The target is methylmalonyl-CoA epimerase from a Chloroflexota bacterium: MDQSPLAVHHIGVAVPSIDDAMHFYGEKLGLSLVESLELPERQLRVAFVKASNILIELLEPTDPDTTVARFIERRGPGLHHLCFGTPDIREHLRDLKDKGVELIDEAPRPGAQGEVAFLQPAAALGVLVELLQPAS

The starting binder is a nanobody, numbered sequentially along its chain: QVQLQESGGGLVQAGGSLRLSCVASGRPVSDLAIVWFRQAPGKERKFVAAIFRSRALYAESVKGRFTISRDNAKNTVHLQMNSLKPEDTAVYYCHSVDRYTLDEYWGKGTQVTVSS

Predicted structure:
Amino acid sequence: MDQSPLAVHHIGVAVPSIDDAMHFYGEKLGLSLVESLELPERQLRVAFVKASNILIELLEPTDPDTTVARFIERRGPGLHHLCFGTPDIREHLRDLKDKGVELIDEAPRPGAQGEVAFLQPAAALGVLVELLQPAS
Amino acid sequence: QVQLQESGGGLVQAGGSLRLSCVASGRPVSDLAIVWFRQAPGKERKFVAAIFRSRALYAESVKGRFTISRDNAKNTVHLQMNSLKPEDTAVYYCHSVDRYTLDEYWGKGTQVTVSS
């Protein structure tokens, strides 16, 4: 047994407006805001809301040339990515490479909640998968 | 740990105003997201407004009538409720989630009653 089952950390949802999305996620579903950030270098606003033991990450693009804005233009608002937490992202990426999984990020990079790396969607049957080593 | 205490509820005529307060202890309110929920008898708890840093978010039903603000010196979040309606009648709770541990903190609530 070389690893424990992964936990889902968050589900990313692309939205045109966080304020509008909160009418559903906050008002109708009753989910509580955990954090809201401006990420200008990524041209995004994000808000995390808590569902039980995972987060929903609402992603609002601030520029039409972002990947999130293009996602919304092509597919509408919706499920954008699935994020799994890992205690050791560098070891996990090496293991995935050894198993022949294609990566978008060959090495981790900074994210809103810790170090992150994305896999090629083709490796996960068209789903954009993110790994996150949480800060702390 | 974080403790939250609401105050400022009461009975008010429709069209009136109330100002609710949520006093935090155990951590600076500037490091917290503070969320107001309300719950009418026999109904599910509903989101009202939230504040984190400079970002304020509102339920559609209260936008333009309610204002959320933060007083860091008193470690308090306020909910100014104007143009109150009978459907605003509920127990109002303040709530916070630690963004790292995901621990949840609830106040005990304050009753708001709006009479016609």
């Amino acid at each position: 047994m070389d690893q424990s089952p992964l936990a889902v950390h968050h589900i990313g949802v692309a939205v045109p407006s966080i304020d509008d999305a909160m009418h559903f996620y906050g008002e109708k579903l009753g989910l509580s805001l955990v954090e809201s950030l401006e990420l200008p270098e990524r041209q995004l606003r994000v808000a995390f809301v808590k569902a039980s033991n995972i987060l929903i990450e609402l992603l609002e693009p601030t520029d039409p040339d972002t990947t999130v804005a293009r996602f919304i233009e092509r597919r509408g608002p919706g499920l954008h990515h699935l994020c799994f937490g890992t205690p050791d992202i560098r070891e996990h990426l090496r293991d995935l490479k050894d198993k022949g999984v294609e990566l978008i990020d060959e090495a981790p990079r900074p994210g809103a909640q810790g170090e992150v790396a994305f896999l090629q969607p083709a490796a996960a049957l068209g789903v954009l998968v993110e790994l996150l080593q949480p800060a702390s | 740990q974080v403790q939250l205490q609401e105050s400022g509820g009461g009975l008010v005529q429709a069209g009136g105003s109330l100002r609710l307060s949520c006093v935090a202890s155990g951590r600076p309110v500037s490091d917290l997201a503070i969320v107001w929920f309300r719950q009418a008898p026999g109904k599910e708890r509903k989101f009202v407004a939230a504040i984190f840093r400079s970002r304020a978010l509102y339920a559609e039903s209260v936008k333009g009538r309610f204002t959320i603000s933060r007083d860091n010196a008193k470690n308090t979040v306020h909910l100014q409720m104007n143009s109150l309606k009978p459907e605003d009648t509920a127990v109002y709770y303040c709530h916070s989630v630690d963004r790292y541990t995901l621990d949840e903190y609830w106040g005990k609530g304050t009753q708001v009653t709006v009479s016609s």

All structures and binding outcomes here are computed predictions, with no experimental measurements behind them.

## Trial 1: Y58F and L102I

The starting design is our reference, the best design so far. Its Tyr58, in CDR2, grazes target His23, while Leu102, in CDR3, rests against target Lys50 and Leu55. Introduce Y58F and L102I, and what you get is a decline in predicted binding.

The variant cannot be placed reliably on the target, so there are no new contacts to read. Either the lost hydroxyl at 58 or the altered branching at 102 could be responsible.

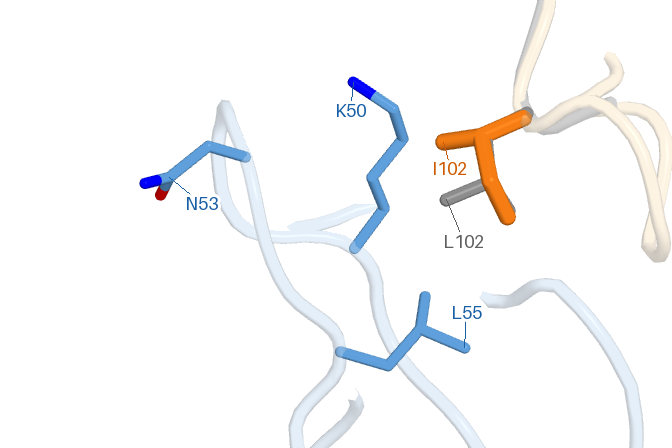
L102I beside target Lys50, Asn53 and Leu55, with the old side chain gray, the new one orange and target residues blue. Dashes in these pictures mark polar contacts in a single prediction; the text goes by what most predictions agree on, which may be fewer bonds.

## Trial 2: L57G and L102V

Binder Leu57, in CDR2, lies against target Ile18, Asp19 and Leu33, while Leu102 meets target Lys50 and Leu55. Making L57G and L102V in the binder is expected to lower affinity sharply.

No dependable bound arrangement emerges. Both substitutions remove hydrophobic surface, a plausible cause, although their effects cannot be separated. The reference stands.

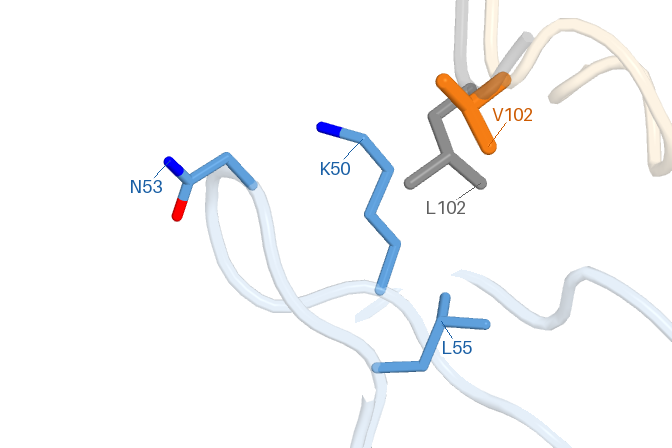
L102V laid onto the reference's pose, near target Lys50, Asn53 and Leu55.

## Trial 3: V35L and L102V

V35L enlarges a CDR1 residue that touches target Leu33, and L102V again shortens the leucine beside target Lys50 and Leu55. For this variant, predicted affinity falls far below that of the reference.

Its placement is again uncertain. Suspicion falls on L102V, shared with the previous trial, but a larger residue at binder position 35 might also crowd the interface.

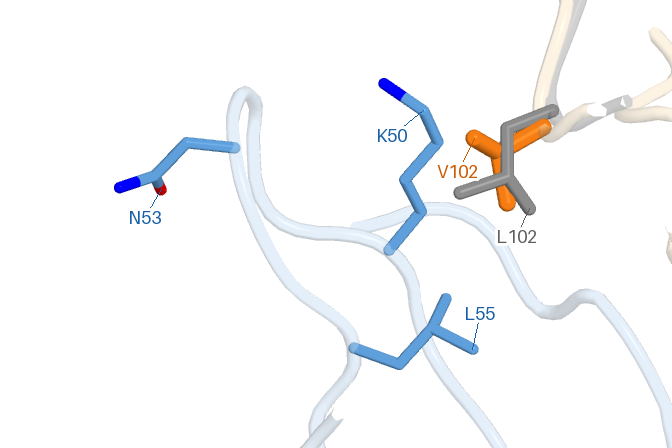
L102V with target Lys50, Asn53 and Leu55.

## Trial 4: V97L and L102R

Binder Val97 contacts target Val34 and shares target Lys50 with binder Leu102. Modelled binding by the V97L and L102R variant trails that of the reference by a wide margin.

There is no trustworthy pose to inspect. Arginine would bring a positive charge toward target Lys50, so repulsion is a reasonable guess, though the extra bulk at 97 may contribute.

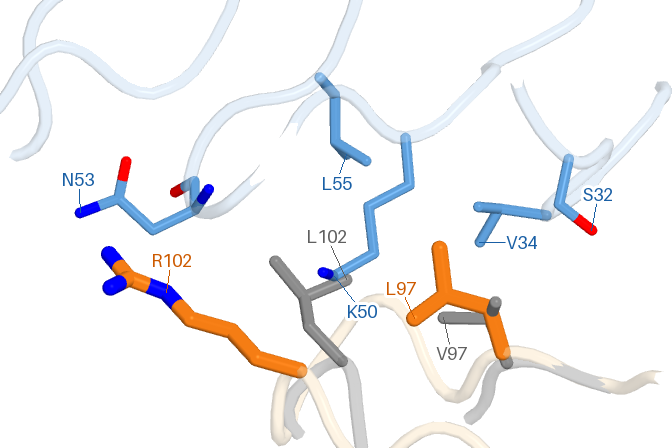
V97L and L102R laid onto the reference's pose, with target Ser32, Val34, Lys50, Asn53 and Leu55.

## Trial 5: F52H

Binder Phe52, in CDR2, lies against Glu35 and Ser36 on a target strand. Introduce F52H and you get an improvement in predicted binding, making this variant the reference.

Histidine keeps both contacts and adds a hydrogen bond to the backbone of target Ser36. Binder Arg53 now bonds to that backbone too and forms a salt bridge with target Glu35, while binder Arg55 gains one with target Glu38. A smaller, polar ring probably suits this stretch because it can pair with groups that phenylalanine only covers.

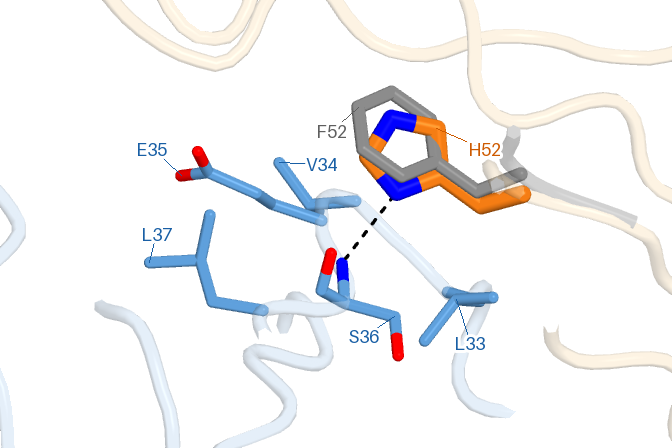
F52H beside the target stretch from Leu33 to Leu37.

## Trial 6: A33I

Binder Ala33, in CDR1, sits against target Leu33 and Val34. A33I in the binder is expected to lower affinity greatly.

The variant has no well-defined bound position. Since this substitution comes alone, the loss belongs to it. Alanine probably fills a tight space, where isoleucine is too large despite the hydrophobic surroundings.

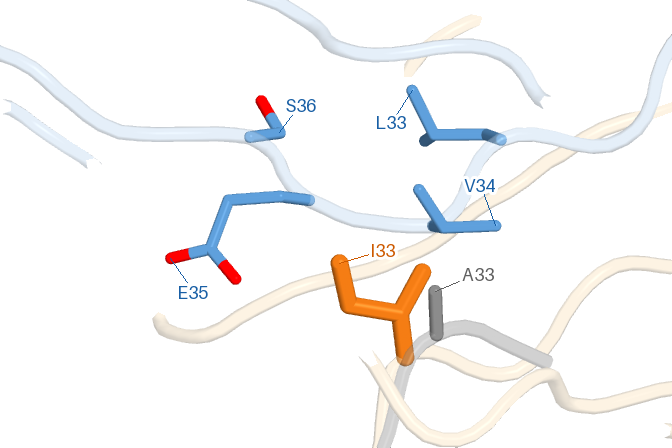
A33I with target Leu33, Val34, Glu35 and Ser36.

## Trial 7: L102G

L102G removes the binder side chain that leans on target Lys50 and Leu55. Computed affinity decreases steeply relative to the reference.

Glycine only brushes target Lys50, and binder Glu104 loses its salt bridge to that lysine. A new contact between binder Val35 and target Ser32 does not compensate. Leucine probably both buries nonpolar surface and helps position the lysine for pairing, and glycine may also loosen the loop.

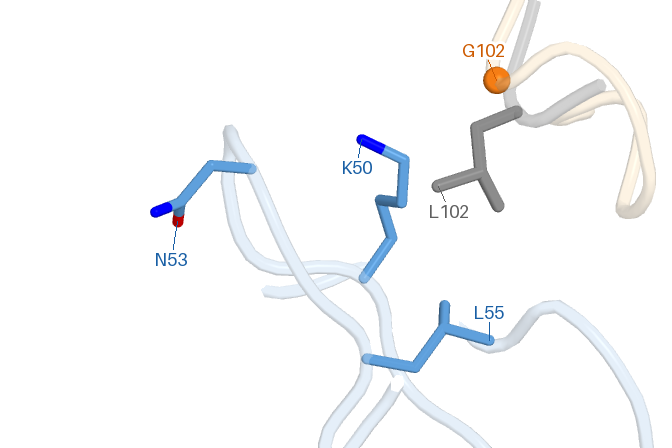
L102G with target Lys50, Asn53 and Leu55.

## Trial 8: L57F and R99K

In the reference, binder Leu57 touches target Asp19, Met22 and Leu33, and binder Arg99 lies against target Glu35 in a salt bridge. Predicted binding by the L57F and R99K variant surpasses that of the reference. Both substitutions join F52H in the new reference.

Phe57 keeps the leucine's contacts and also reaches target Ile18, which binder Arg55 no longer touches. Lys99 preserves the interactions with target Glu35, and binder Val35 picks up target Ser32. Fuller coverage of a hydrophobic patch by the ring is an attractive explanation, but neither substitution is tested alone.

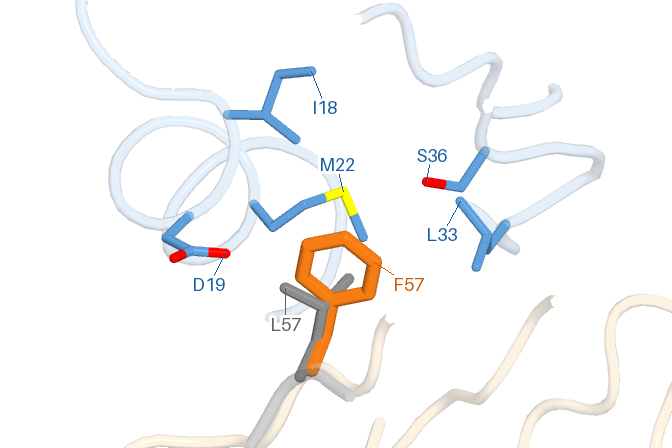
L57F among target Ile18, Asp19, Met22, Leu33 and Ser36.

## Trial 9: S54D and E104D

Binder Ser54 has no lasting contact with the target, whereas Glu104 lies against target Lys50 and pairs with its charge. Introduce S54D and E104D, and you get essentially no shift in predicted binding. Neither is carried forward.

Asp54 stays unengaged, and the shorter Asp104 keeps the salt bridge but loses the packing. Binder Leu102 gains a backbone hydrogen bond to target Lys50 and contacts with target Asn53 and Ile54. Side-chain length at 104 seems to matter little while the charge remains.

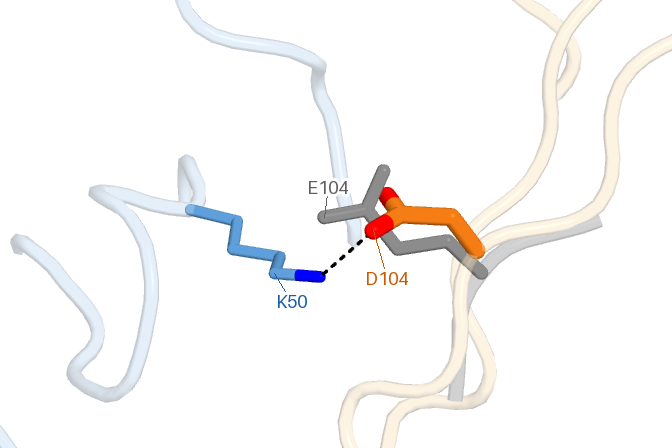
E104D beside target Lys50.

## Trial 10: Y100N and E104D

Binder Tyr100 touches target Ala135, and Glu104 pairs with target Lys50. Combining Y100N and E104D in the binder is expected to leave affinity about intact, so the reference stays.

Asp104 again holds the salt bridge, and the binder Leu102 backbone bond to target Lys50 reappears. Asn100 loses touch with the target, binder Arg53 loses its bond to target Ser36, and binder Lys99 no longer packs against target Glu35. These losses appear minor or offset.

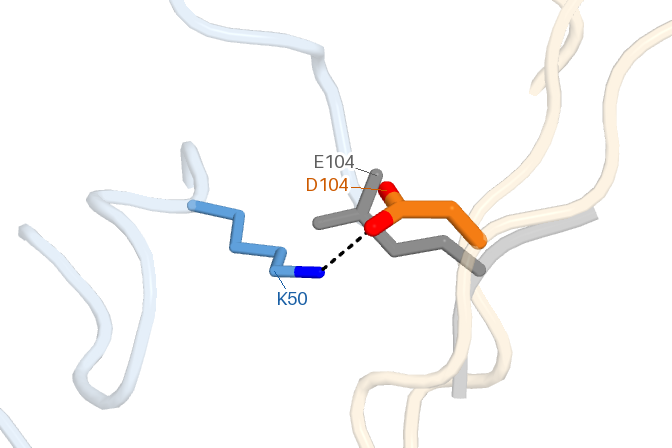
E104D and target Lys50.

## Trial 11: L32I

Binder Leu32, in CDR1, makes no consistent contact with the target. With L32I, predicted affinity roughly matches the reference, which is retained.

Isoleucine does not engage the target either, which probably explains why the change in shape matters so little.

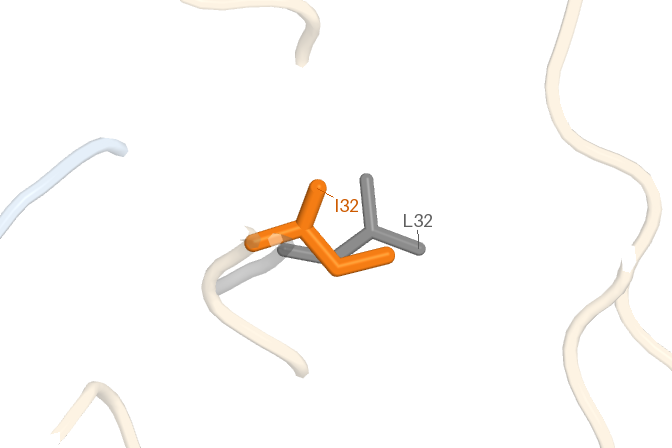
L32I, with no target residue close enough to draw.

## Trial 12: A56T

Binder Ala56 lies between two contacting CDR2 residues but has no stable target partner itself. Modelled binding by the A56T variant resembles that of the reference, and alanine stays.

Threonine just reaches target Asp19, apparently too lightly to matter.

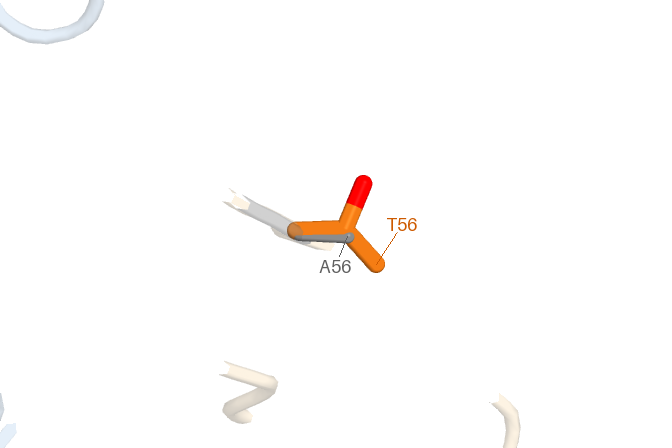
A56T, with no target residue near enough to be shown.

## Trial 13: A33V and R55N

Binder Ala33 fits against target Leu33 and Val34. Binder Arg55 forms a salt bridge with target Asp19 and touches Ser36, but also lies near the like charge of target Arg45. Introduce A33V and R55N, and you get a large decline in predicted binding.

Val33 keeps the alanine's contacts, while Asn55 gives up the salt bridge and hydrogen-bonds to target Ser36. Binder Val35 loses target Ser32 and Leu33, and binder Arg53 loses its bridge to target Glu35. Valine may wedge the surfaces apart, consistent with A33I, but R55N could share the blame.

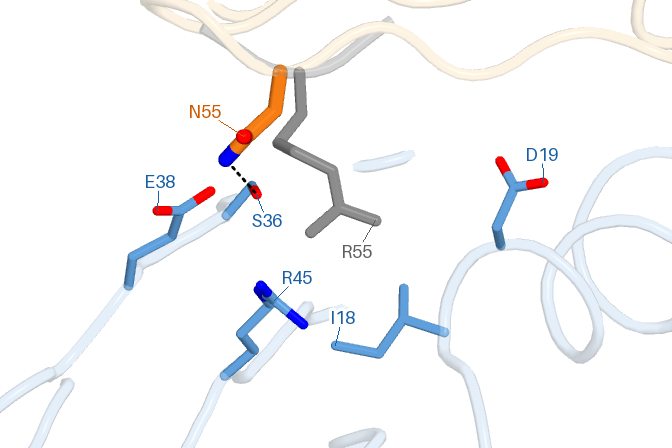
R55N with target Ile18, Asp19, Ser36, Glu38 and Arg45.

## Trial 14: R55Y and Y100G

Binder Arg55 sits among target Asp19, Ser36 and Arg45, and Tyr100 meets target Ala135. R55Y with Y100G in the binder is expected to leave affinity much as it is, and neither is kept.

Tyr55 lies against target Ser36, Leu37 and Arg45. Gly100 has no steady partner, and binder Phe37 loses target Ser32. New packing and relief of charge repulsion may balance the missing salt bridge, so arginine does not appear essential at 55.

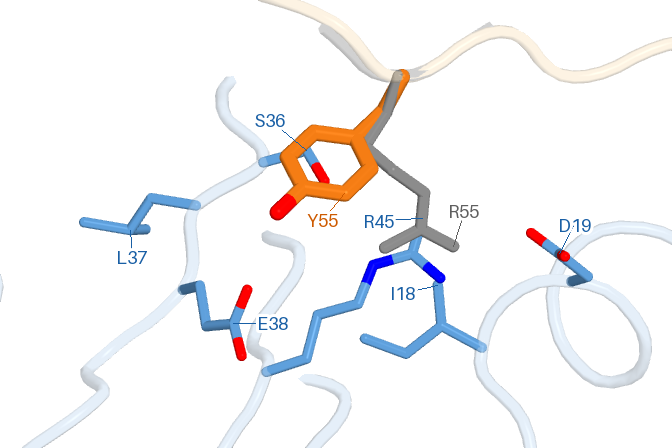
R55Y with target residues including Asp19, Ser36, Leu37 and Arg45.

## Trial 15: Y100N

Y100N now comes alone, replacing the binder ring that touches target Ala135. Computed affinity is about level with the reference, which stays in place.

Asparagine makes no persistent contact. Together with trials 10 and 14, this suggests that the ring contributes little.

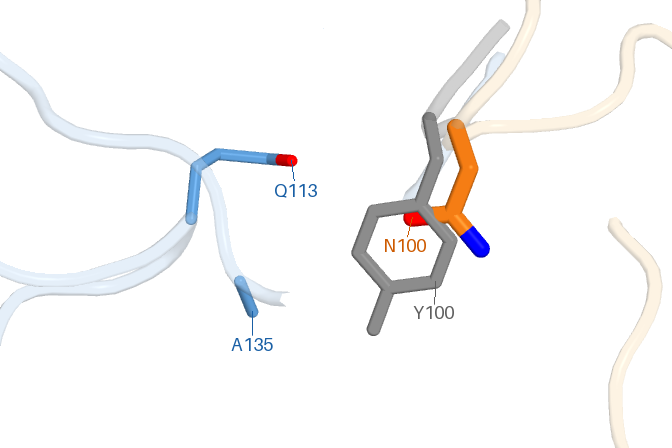
Y100N near target Gln113 and Ala135.

## Trial 16: H52F and L102M

Binder His52 touches target Glu35 and Ser36 and bonds to the latter's backbone, while Leu102 rests on target Lys50 and Leu55. Predicted binding by the H52F and L102M variant resembles that of the reference, so neither is adopted.

Phe52 keeps the packing without the hydrogen bond, and binder Arg53 loses its links to target Glu35 and Ser36. Met102 keeps the leucine's partners and adds target Ile54. Given trial 5, methionine may be offsetting a cost of the reversion, though histidine could simply matter less in this background.

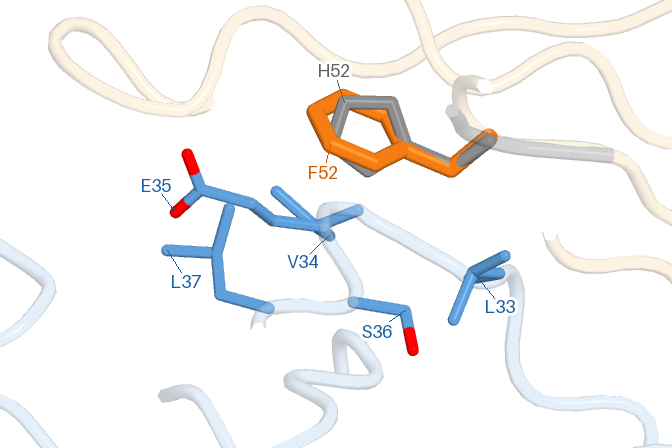
H52F beside the target stretch from Leu33 to Leu37.

## The final design and what the target favors

The best design carries F52H, L57F and R99K: QVQLQESGGGLVQAGGSLRLSCVASGRPVSDLAIVWFRQAPGKERKFVAAIHRSRAFYAESVKGRFTISRDNAKNTVHLQMNSLKPEDTAVYYCHSVDKYTLDEYWGKGTQVTVSS

It is predicted to bind far better than the starting nanobody, with moderate confidence in the modelled interface.

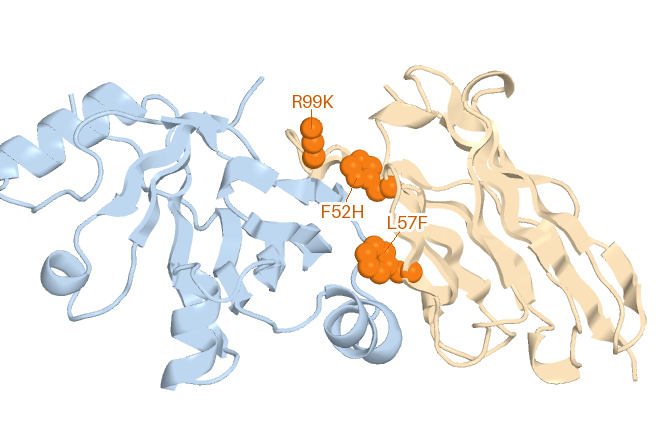
The final complex, with the target pale blue, the binder pale orange and the side chains changed by F52H, L57F and R99K as orange spheres.

The predictions favor a close hydrophobic fit around target Leu33 and Val34, supplied by binder Ala33, Val35, Ala50 and Val97. Binder Phe57 extends that surface to target Ile18 and Met22. Position 102 does best with a long nonpolar side chain against target Lys50 and Leu55, either leucine or possibly methionine.

Around this core, they favor polar partners: binder His52 and Arg53 at the target Ser36 backbone, positive residues at 53 and 99 facing target Glu35, and either acidic residue at 104 facing target Lys50. Binder position 55 accepts arginine or tyrosine, while 32, 54, 56 and 100 tolerate the substitutions tried.

The clearest things to avoid in the binder are added bulk at 33 and removal of the side chain at 102. Valine, isoleucine or arginine at 102, glycine at 57, asparagine at 55, phenylalanine at 58 and leucine at 35 or 97 also accompany weaker predicted binding, but only in pairs, so their individual costs remain uncertain.